Mutating a minibinder against a Pseudomonas VOC family protein

The target is a VOC family protein from Pseudomonas.

Target sequence: MHLDHANIVTPDLDRTVRFFTDVLGFTTGPRPDFRVPGYWLYSAGRPVIHLTQATLTLPAGKMSPRIDHIAVRVADLDEWTALLGRLKSHNIEYQLNARNDGNDTQLWVALAAGVTIEIIVANETL

Starting minibinder: GLTPRARKALEDLRDLLRAAIEQGPQSVTLGEFVKYFFAVKRAIRSAKPEHKEPLREVAEEYFSIFTSGEEDEVKKERLKALLRRVKRLLS

Modelled complex:
């Protein structure tokens, strides 16, 4: 397994993207059309930081975490199968979603309020 | 009545649904979607027997709307219907 990306929800997209590009040396690159302003930031040819403009406002000052989630990619079927076994044996509730336009299967875990982990595997691997 | 956990999960979901209808379904990030989804699912486990299936139906429709490839207008109409169901359970 390896870290695939982190998703950051920012109220100031321009300032955030400039920090990653001009200070940290990331580059912008191809991003799916999510119909929400954002950028994918590439390092070593891979989109490892996903920026999304914060657009949701909830009543009573409830706000989304600034780090929305992290994603971990699983590279092979044996690793995926073993992971599912460990989730079950440790009583970790998870949700699968196979309807991803990126040809991936997603697995979601909510470890705590605002602590979201996405685990992804390519459909061609399954 | 609803258990405190089920009531809180539904009240939080009601607020999210209102915001998603007004501000657009695409304004809801993965982390927000997952947080509220699991709050409802956890409430099902401790819910009274008469509330388990209604809560399960809410969680299933919520999941279906946000994972569908439907147009925003179609999603908004489904969100409005789901909001009415949530309000009825809270009343």

Every structure here is modelled and every effect on binding is a computer's judgment of the interface, not a measurement.

1. What does L30M, in the binder's helix 2, do relative to the starting design, our first reference? Prediction: computed binding is essentially unchanged. Methionine lies against the same target residues as leucine, His69, Trp108 and Glu118, so one hydrophobic side chain seems able to stand in for the other here. The reference keeps Leu30.

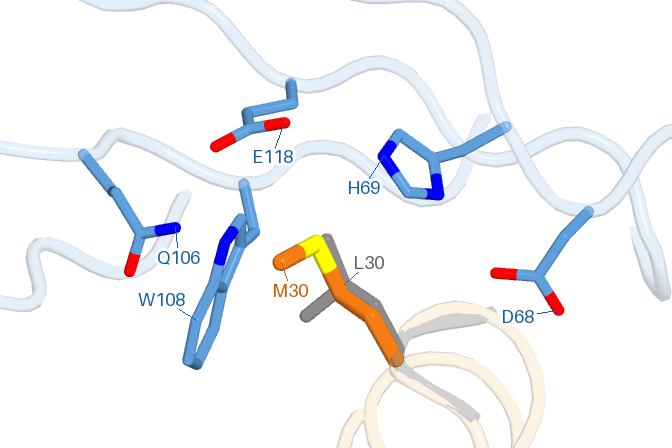
L30M near the target's His69, Trp108 and Glu118, with the old side chain in gray, the new one in orange and target residues in blue. Throughout, dashed lines are the polar contacts of just the one model drawn; the discussion ignores those that don't recur across predictions.

2. How does a mutant combining D15N, F33L, V34F and E70T fare? Prediction: it ranks lower, and the model cannot place it reliably. In the reference, Asp15 forms a salt bridge with the target's Lys62, Phe33 and Val34 rest on target Trp108, and Glu70 has no lasting contact. Lost charge or a poorer fit around the tryptophan could be responsible, but the mutations cannot be separated. None is kept.

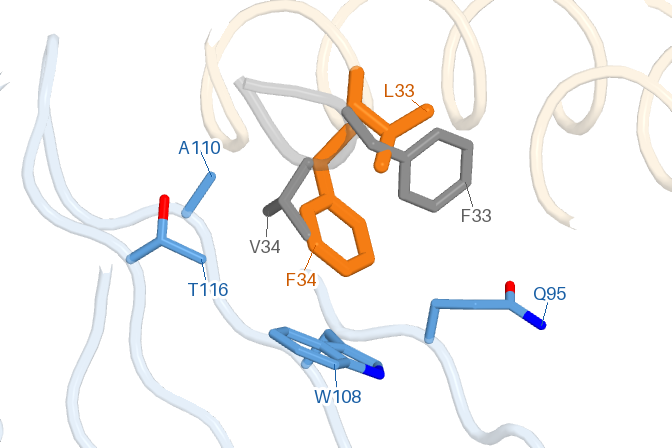
V34F and F33L with the target's Gln95, Trp108, Ala110 and Thr116.

3. What happens with F63L, in helix 3? Prediction: computed binding goes up sharply. Phenylalanine touches the target's Gln95 and Trp108, whereas leucine touches only Gln95. The lost contact does not explain the gain, though a smaller side chain may let the binder settle better against these target strands. This mutant becomes the reference.

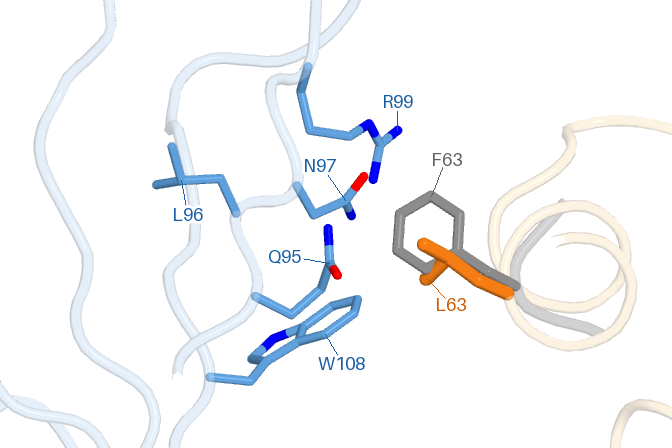
F63L beside the target's Gln95, Asn97 and Trp108.

4. Does D12N, in helix 1, make a difference? Prediction: the mutant is far less likely to bind, by the model, which finds no dependable placement for it. Asp12 forms a salt bridge with Lys62 in a target loop. Asparagine has nearly the same shape but no charge, which suggests that the charge is what counts. Asp12 stays.

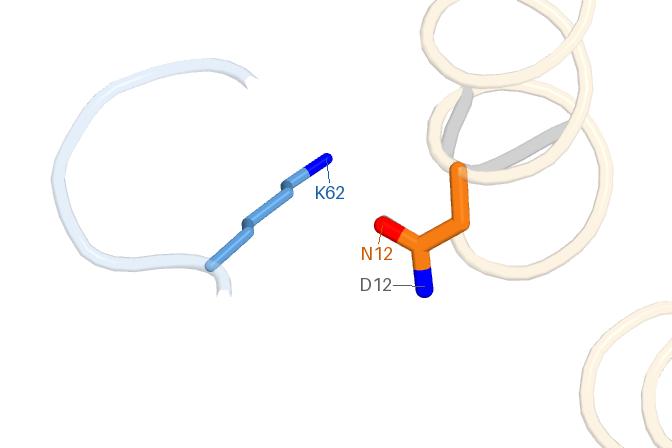
D12N and the target's Lys62, with the mutant laid onto the reference's pose.

5. What about F38V, in helix 2? Prediction: a large loss, with the binder's position left uncertain. The ring of Phe38 spreads across the target's Glu93, Tyr94, Gln95, Trp108 and Ala110. Valine is hydrophobic too, but probably too short to cover that patch, and it is less comfortable in a helix. The reference keeps its phenylalanine.

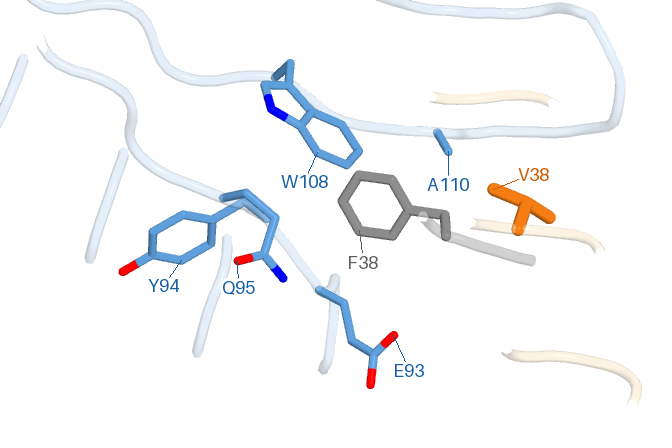
F38V among the target's Glu93, Tyr94, Gln95, Trp108 and Ala110.

6. How does G31R, near the start of helix 2, compare? Prediction: it ranks far lower, and no trustworthy arrangement of the complex emerges. Gly31 hydrogen-bonds through its backbone to the target's Asp68. Arginine might seem a natural partner for an aspartate, but a backbone this close to the target probably leaves no room for a long side chain. Glycine is retained.

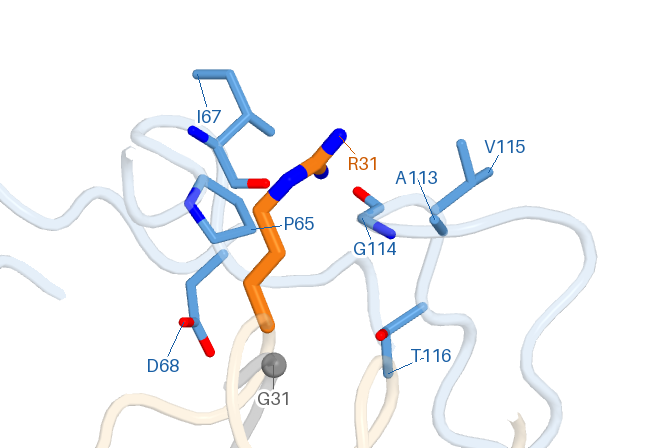
G31R laid onto the reference's pose, near the target's Pro65, Asp68 and Thr116.

7. What follows from K41R, further along helix 2? Prediction: computed binding goes down. Lysine lies against the target's Glu93 and forms a salt bridge with it; arginine instead hydrogen-bonds to target Gln95. The binder's Lys35 also loses touch with target Ala113. In this setting the new hydrogen bond apparently does not repay those losses, and the reference is unchanged.

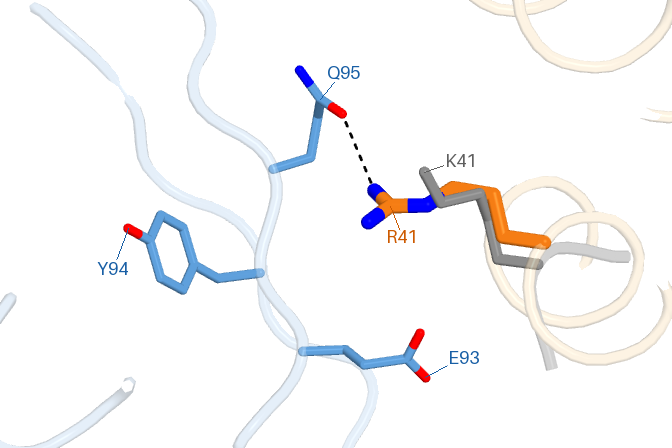
K41R with the target's Glu93, Tyr94 and Gln95.

8. What does L30M do now that the reference carries Leu63? Prediction: this time it ranks lower. Methionine again meets the target's His69, Trp108 and Glu118, but the binder's Val34 comes away from target Ala110. That shift may account for the drop, and it suggests that a mutation's effect can depend on the rest of the binder. Leu30 remains.

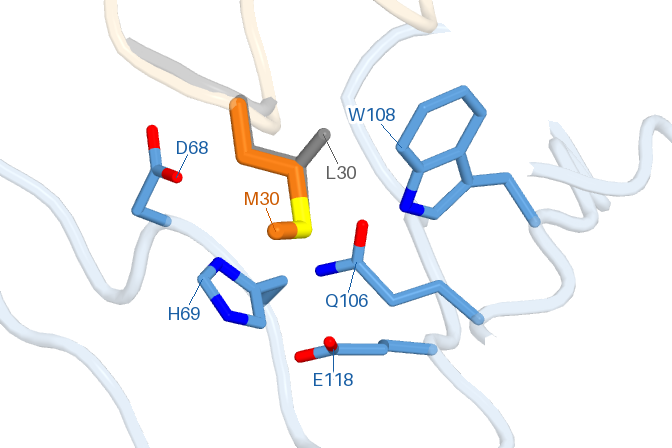
L30M in the Leu63 background, with the target's His69, Trp108 and Glu118.

9. Where do E11Y, T29K, L30T and F37S together leave the design? Prediction: far less likely to bind, by the model, and without a reliable docking position. In the reference, Glu11 only grazes the target's Lys62, while Thr29 touches target Val9 and hydrogen-bonds to target Asp68. Leu30 and Phe37 cover target strands, at Trp108 and Gln95 respectively. Making both small and polar plausibly strips away packing, though no single mutation can be blamed. All are dropped.

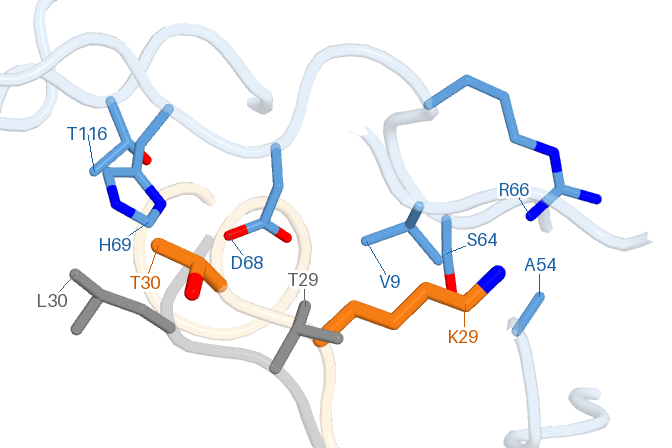
L30T and T29K laid onto the reference's pose, near the target's Val9, Asp68 and His69.

10. How do D15Q, Q26H, F33Y and R45Y work as a set? Prediction: a loss. Gln15 still touches the target's Pro59 but lacks the salt bridge to Lys62, and Tyr45 gives up the one to target Glu93. His26 lies on target Arg35 instead of Val36, while Tyr33 stays on Trp108. The binder's Thr29 and Glu32 pick up target Arg66, but its Ala19, Leu30 and Val34 each lose some packing. The missing charges are a possible cause, untested on their own. The reference stands.

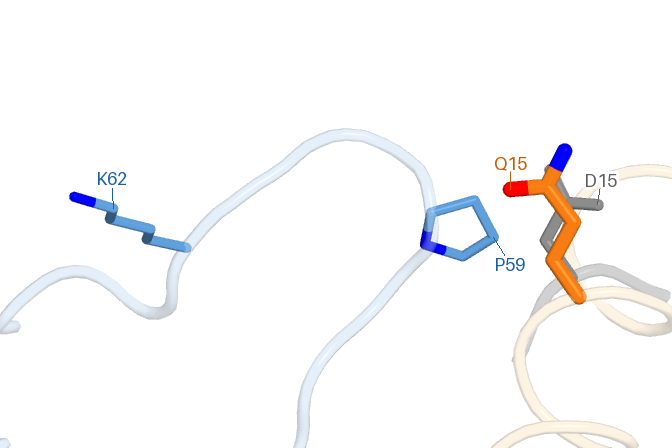
D15Q beside the target's Pro59 and Lys62.

11. What is the effect of R42Y, in helix 2? Prediction: computed binding falls. In the reference, Arg42 only brushes the target's Glu93 and Ala110; tyrosine rests on Glu93 and hydrogen-bonds to the Ala110 backbone. However, the binder's Lys41 loses its packing against Glu93, and its Ser27 and Val28 leave target Thr55 and Leu56. A better local fit may come at the price of shifting the whole binder. Arg42 is kept.

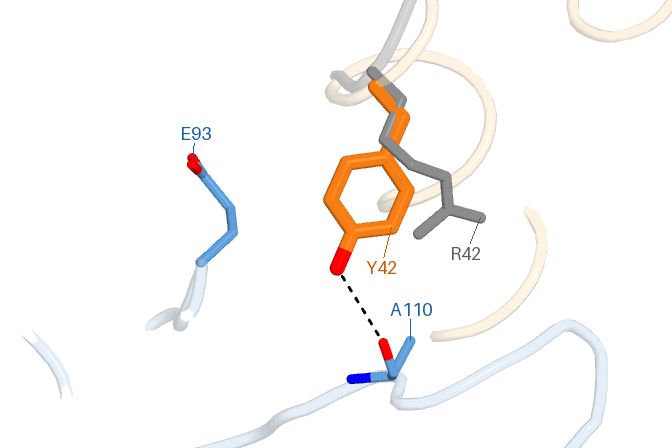
R42Y with the target's Glu93 and Ala110.

12. And Q26P, in the loop before helix 2? Prediction: the mutant ranks below the reference. Glutamine touches the target's Val36, and proline touches its Arg35 instead. The binder's Val28, Thr29 and Phe38 lose contact with target Leu56, Val9 and Trp108, respectively. Proline restricts the backbone and may reshape this loop. The mutation is not carried forward.

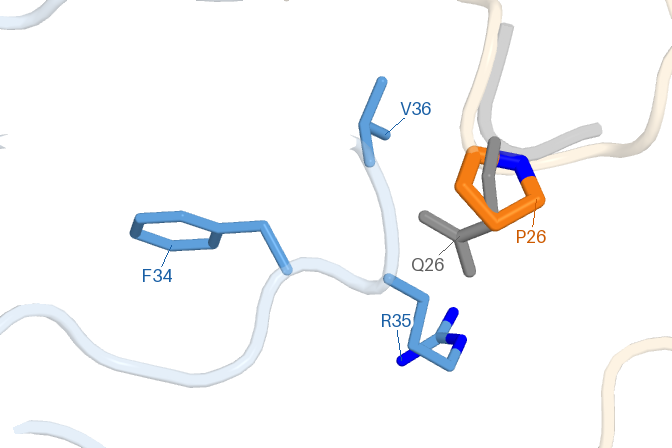
Q26P near the target's Phe34, Arg35 and Val36.

13. What comes of combining E32M, F37L, K41R and A59L? Prediction: a gain. Met32 gives up glutamate's hydrogen bond to the target's Ser64 but lies along Leu56, Ser64 and Pro65, a partly nonpolar surface that may suit it. Leu37 stays on target Gln95, Arg41 trades Glu93 for a hydrogen bond to the target's Tyr94 backbone, and Leu59 makes no sustained contact. The binder's Val28, Val34 and Lys35 lose some packing. K41R alone was a predicted loss, so its companions may offset it or change its surroundings. No one mutation can take the credit, and all enter the new reference.

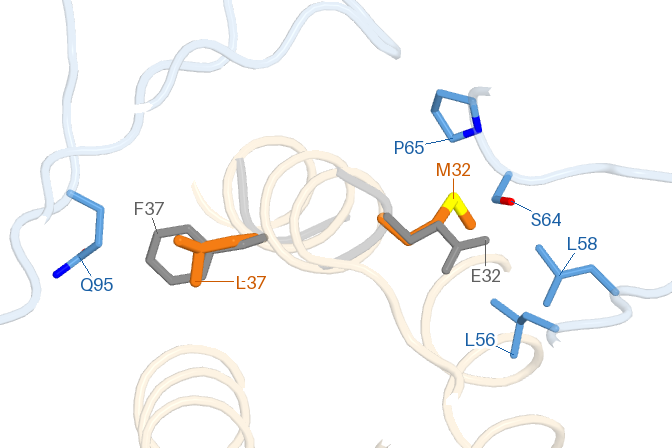
E32M and F37L with the target's Leu56, Ser64, Pro65 and Gln95.

14. How does the design respond to Q26E, M32Y, R41K and L63F? Prediction: computed binding drops steeply. The contacts look attractive and do not explain this. Glu26 forms a salt bridge with the target's Arg35, Tyr32 reaches target Leu58 and hydrogen-bonds to the Ser64 backbone, Lys41 pairs with target Glu93, and Phe63 adds target Asn97. Undoing the favorable F63L is a reasonable suspect, but it is not isolated here. The reference is unchanged.

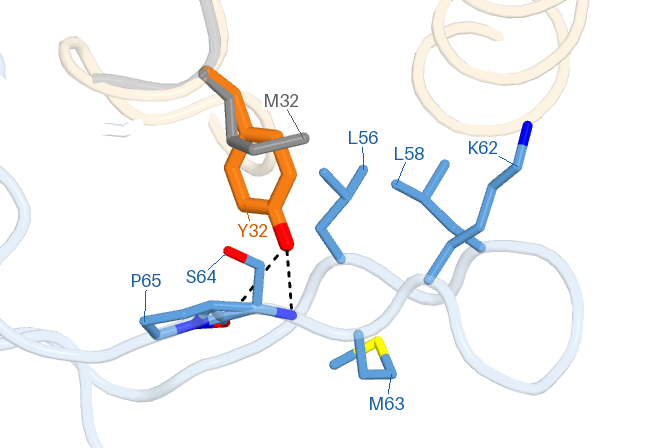
M32Y beside the target's Leu56, Leu58, Ser64 and Pro65.

15. What does Q23E, in helix 1, bring? Prediction: no appreciable change. Glutamate still touches the target's Leu56 but loses glutamine's packing and backbone hydrogen bond at Thr57. The binder's Lys35 gains hydrogen bonds to the backbone of target Gly61 and Met63, and its Met32 moves from target Pro65 to Met63, while its Asp15 leaves target Pro59. These changes may roughly cancel. The reference keeps Gln23.

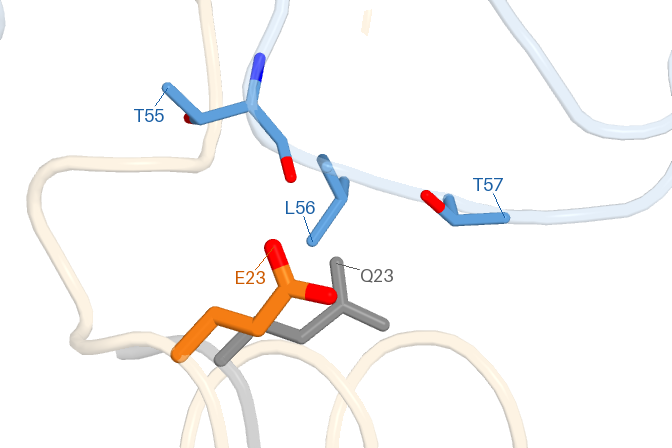
Q23E with the target's Thr55, Leu56 and Thr57.

16. What happens with K35L, in helix 2? Prediction: the mutant is much more likely to bind, by the model. Lysine only skims the target's Ala113 and Gly114, whereas leucine nestles against its Met63 and Ala113. These nonpolar loop residues probably suit a hydrophobic partner better than a charged one. The binder's Arg41 also gains a salt bridge to target Glu93 and packing on Gln95, although its Gln26 and Met32 shed some contacts. This mutant becomes the reference.

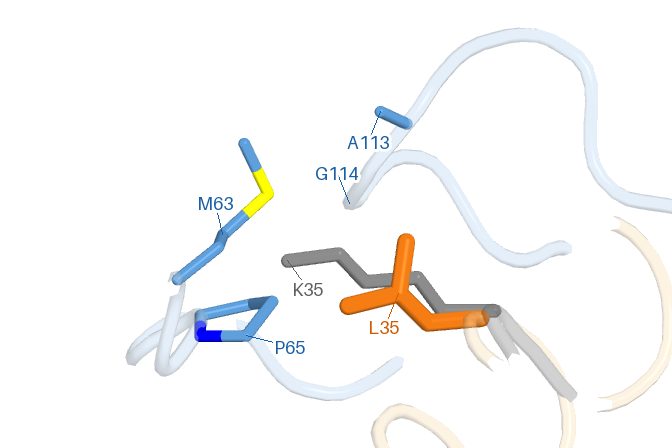
K35L among the target's Met63, Pro65, Ala113 and Gly114.

The best design overall carries E32M, K35L, F37L, K41R, A59L and F63L. Its computed binding is far above that of the start, and the model is confident of its interface.

Final minibinder: GLTPRARKALEDLRDLLRAAIEQGPQSVTLGMFVLYLFAVRRAIRSAKPEHKEPLREVLEEYLSIFTSGEEDEVKKERLKALLRRVKRLLS

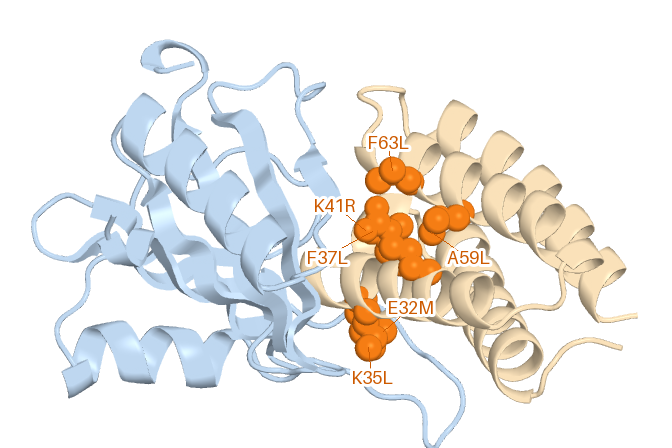
The whole final complex, with the target in pale blue, the binder in pale orange and side chains that differ from the start as orange spheres.

For this target, the predictions favor a largely hydrophobic helix 2 laid across the strands. Binder Leu30, Phe33 and Val34 gather around the target's Trp108, and Phe38 supplies a broad ring over target Glu93 to Gln95 and Ala110. The clearest predicted gains come from leucine at binder position 63, beside target Gln95, and at position 35, against target Met63 and Ala113. Met32, Leu37, Arg41 and Leu59 are supported only as a group.

Around this core, the predictions favor complementary polar groups. Binder Asp12, and less certainly Asp15, supply negative charge for the target's Lys62, while Arg41 and Arg45 face its Glu93. Thr29 and the backbone of Gly31 hydrogen-bond to target Asp68. The model argues against neutralizing Asp12, shrinking Phe38, replacing Gly31 with a bulky residue, or putting proline at binder position 26 or tyrosine at 42. Extra contacts alone are a poor guide, since several mutants gain them and still rank lower.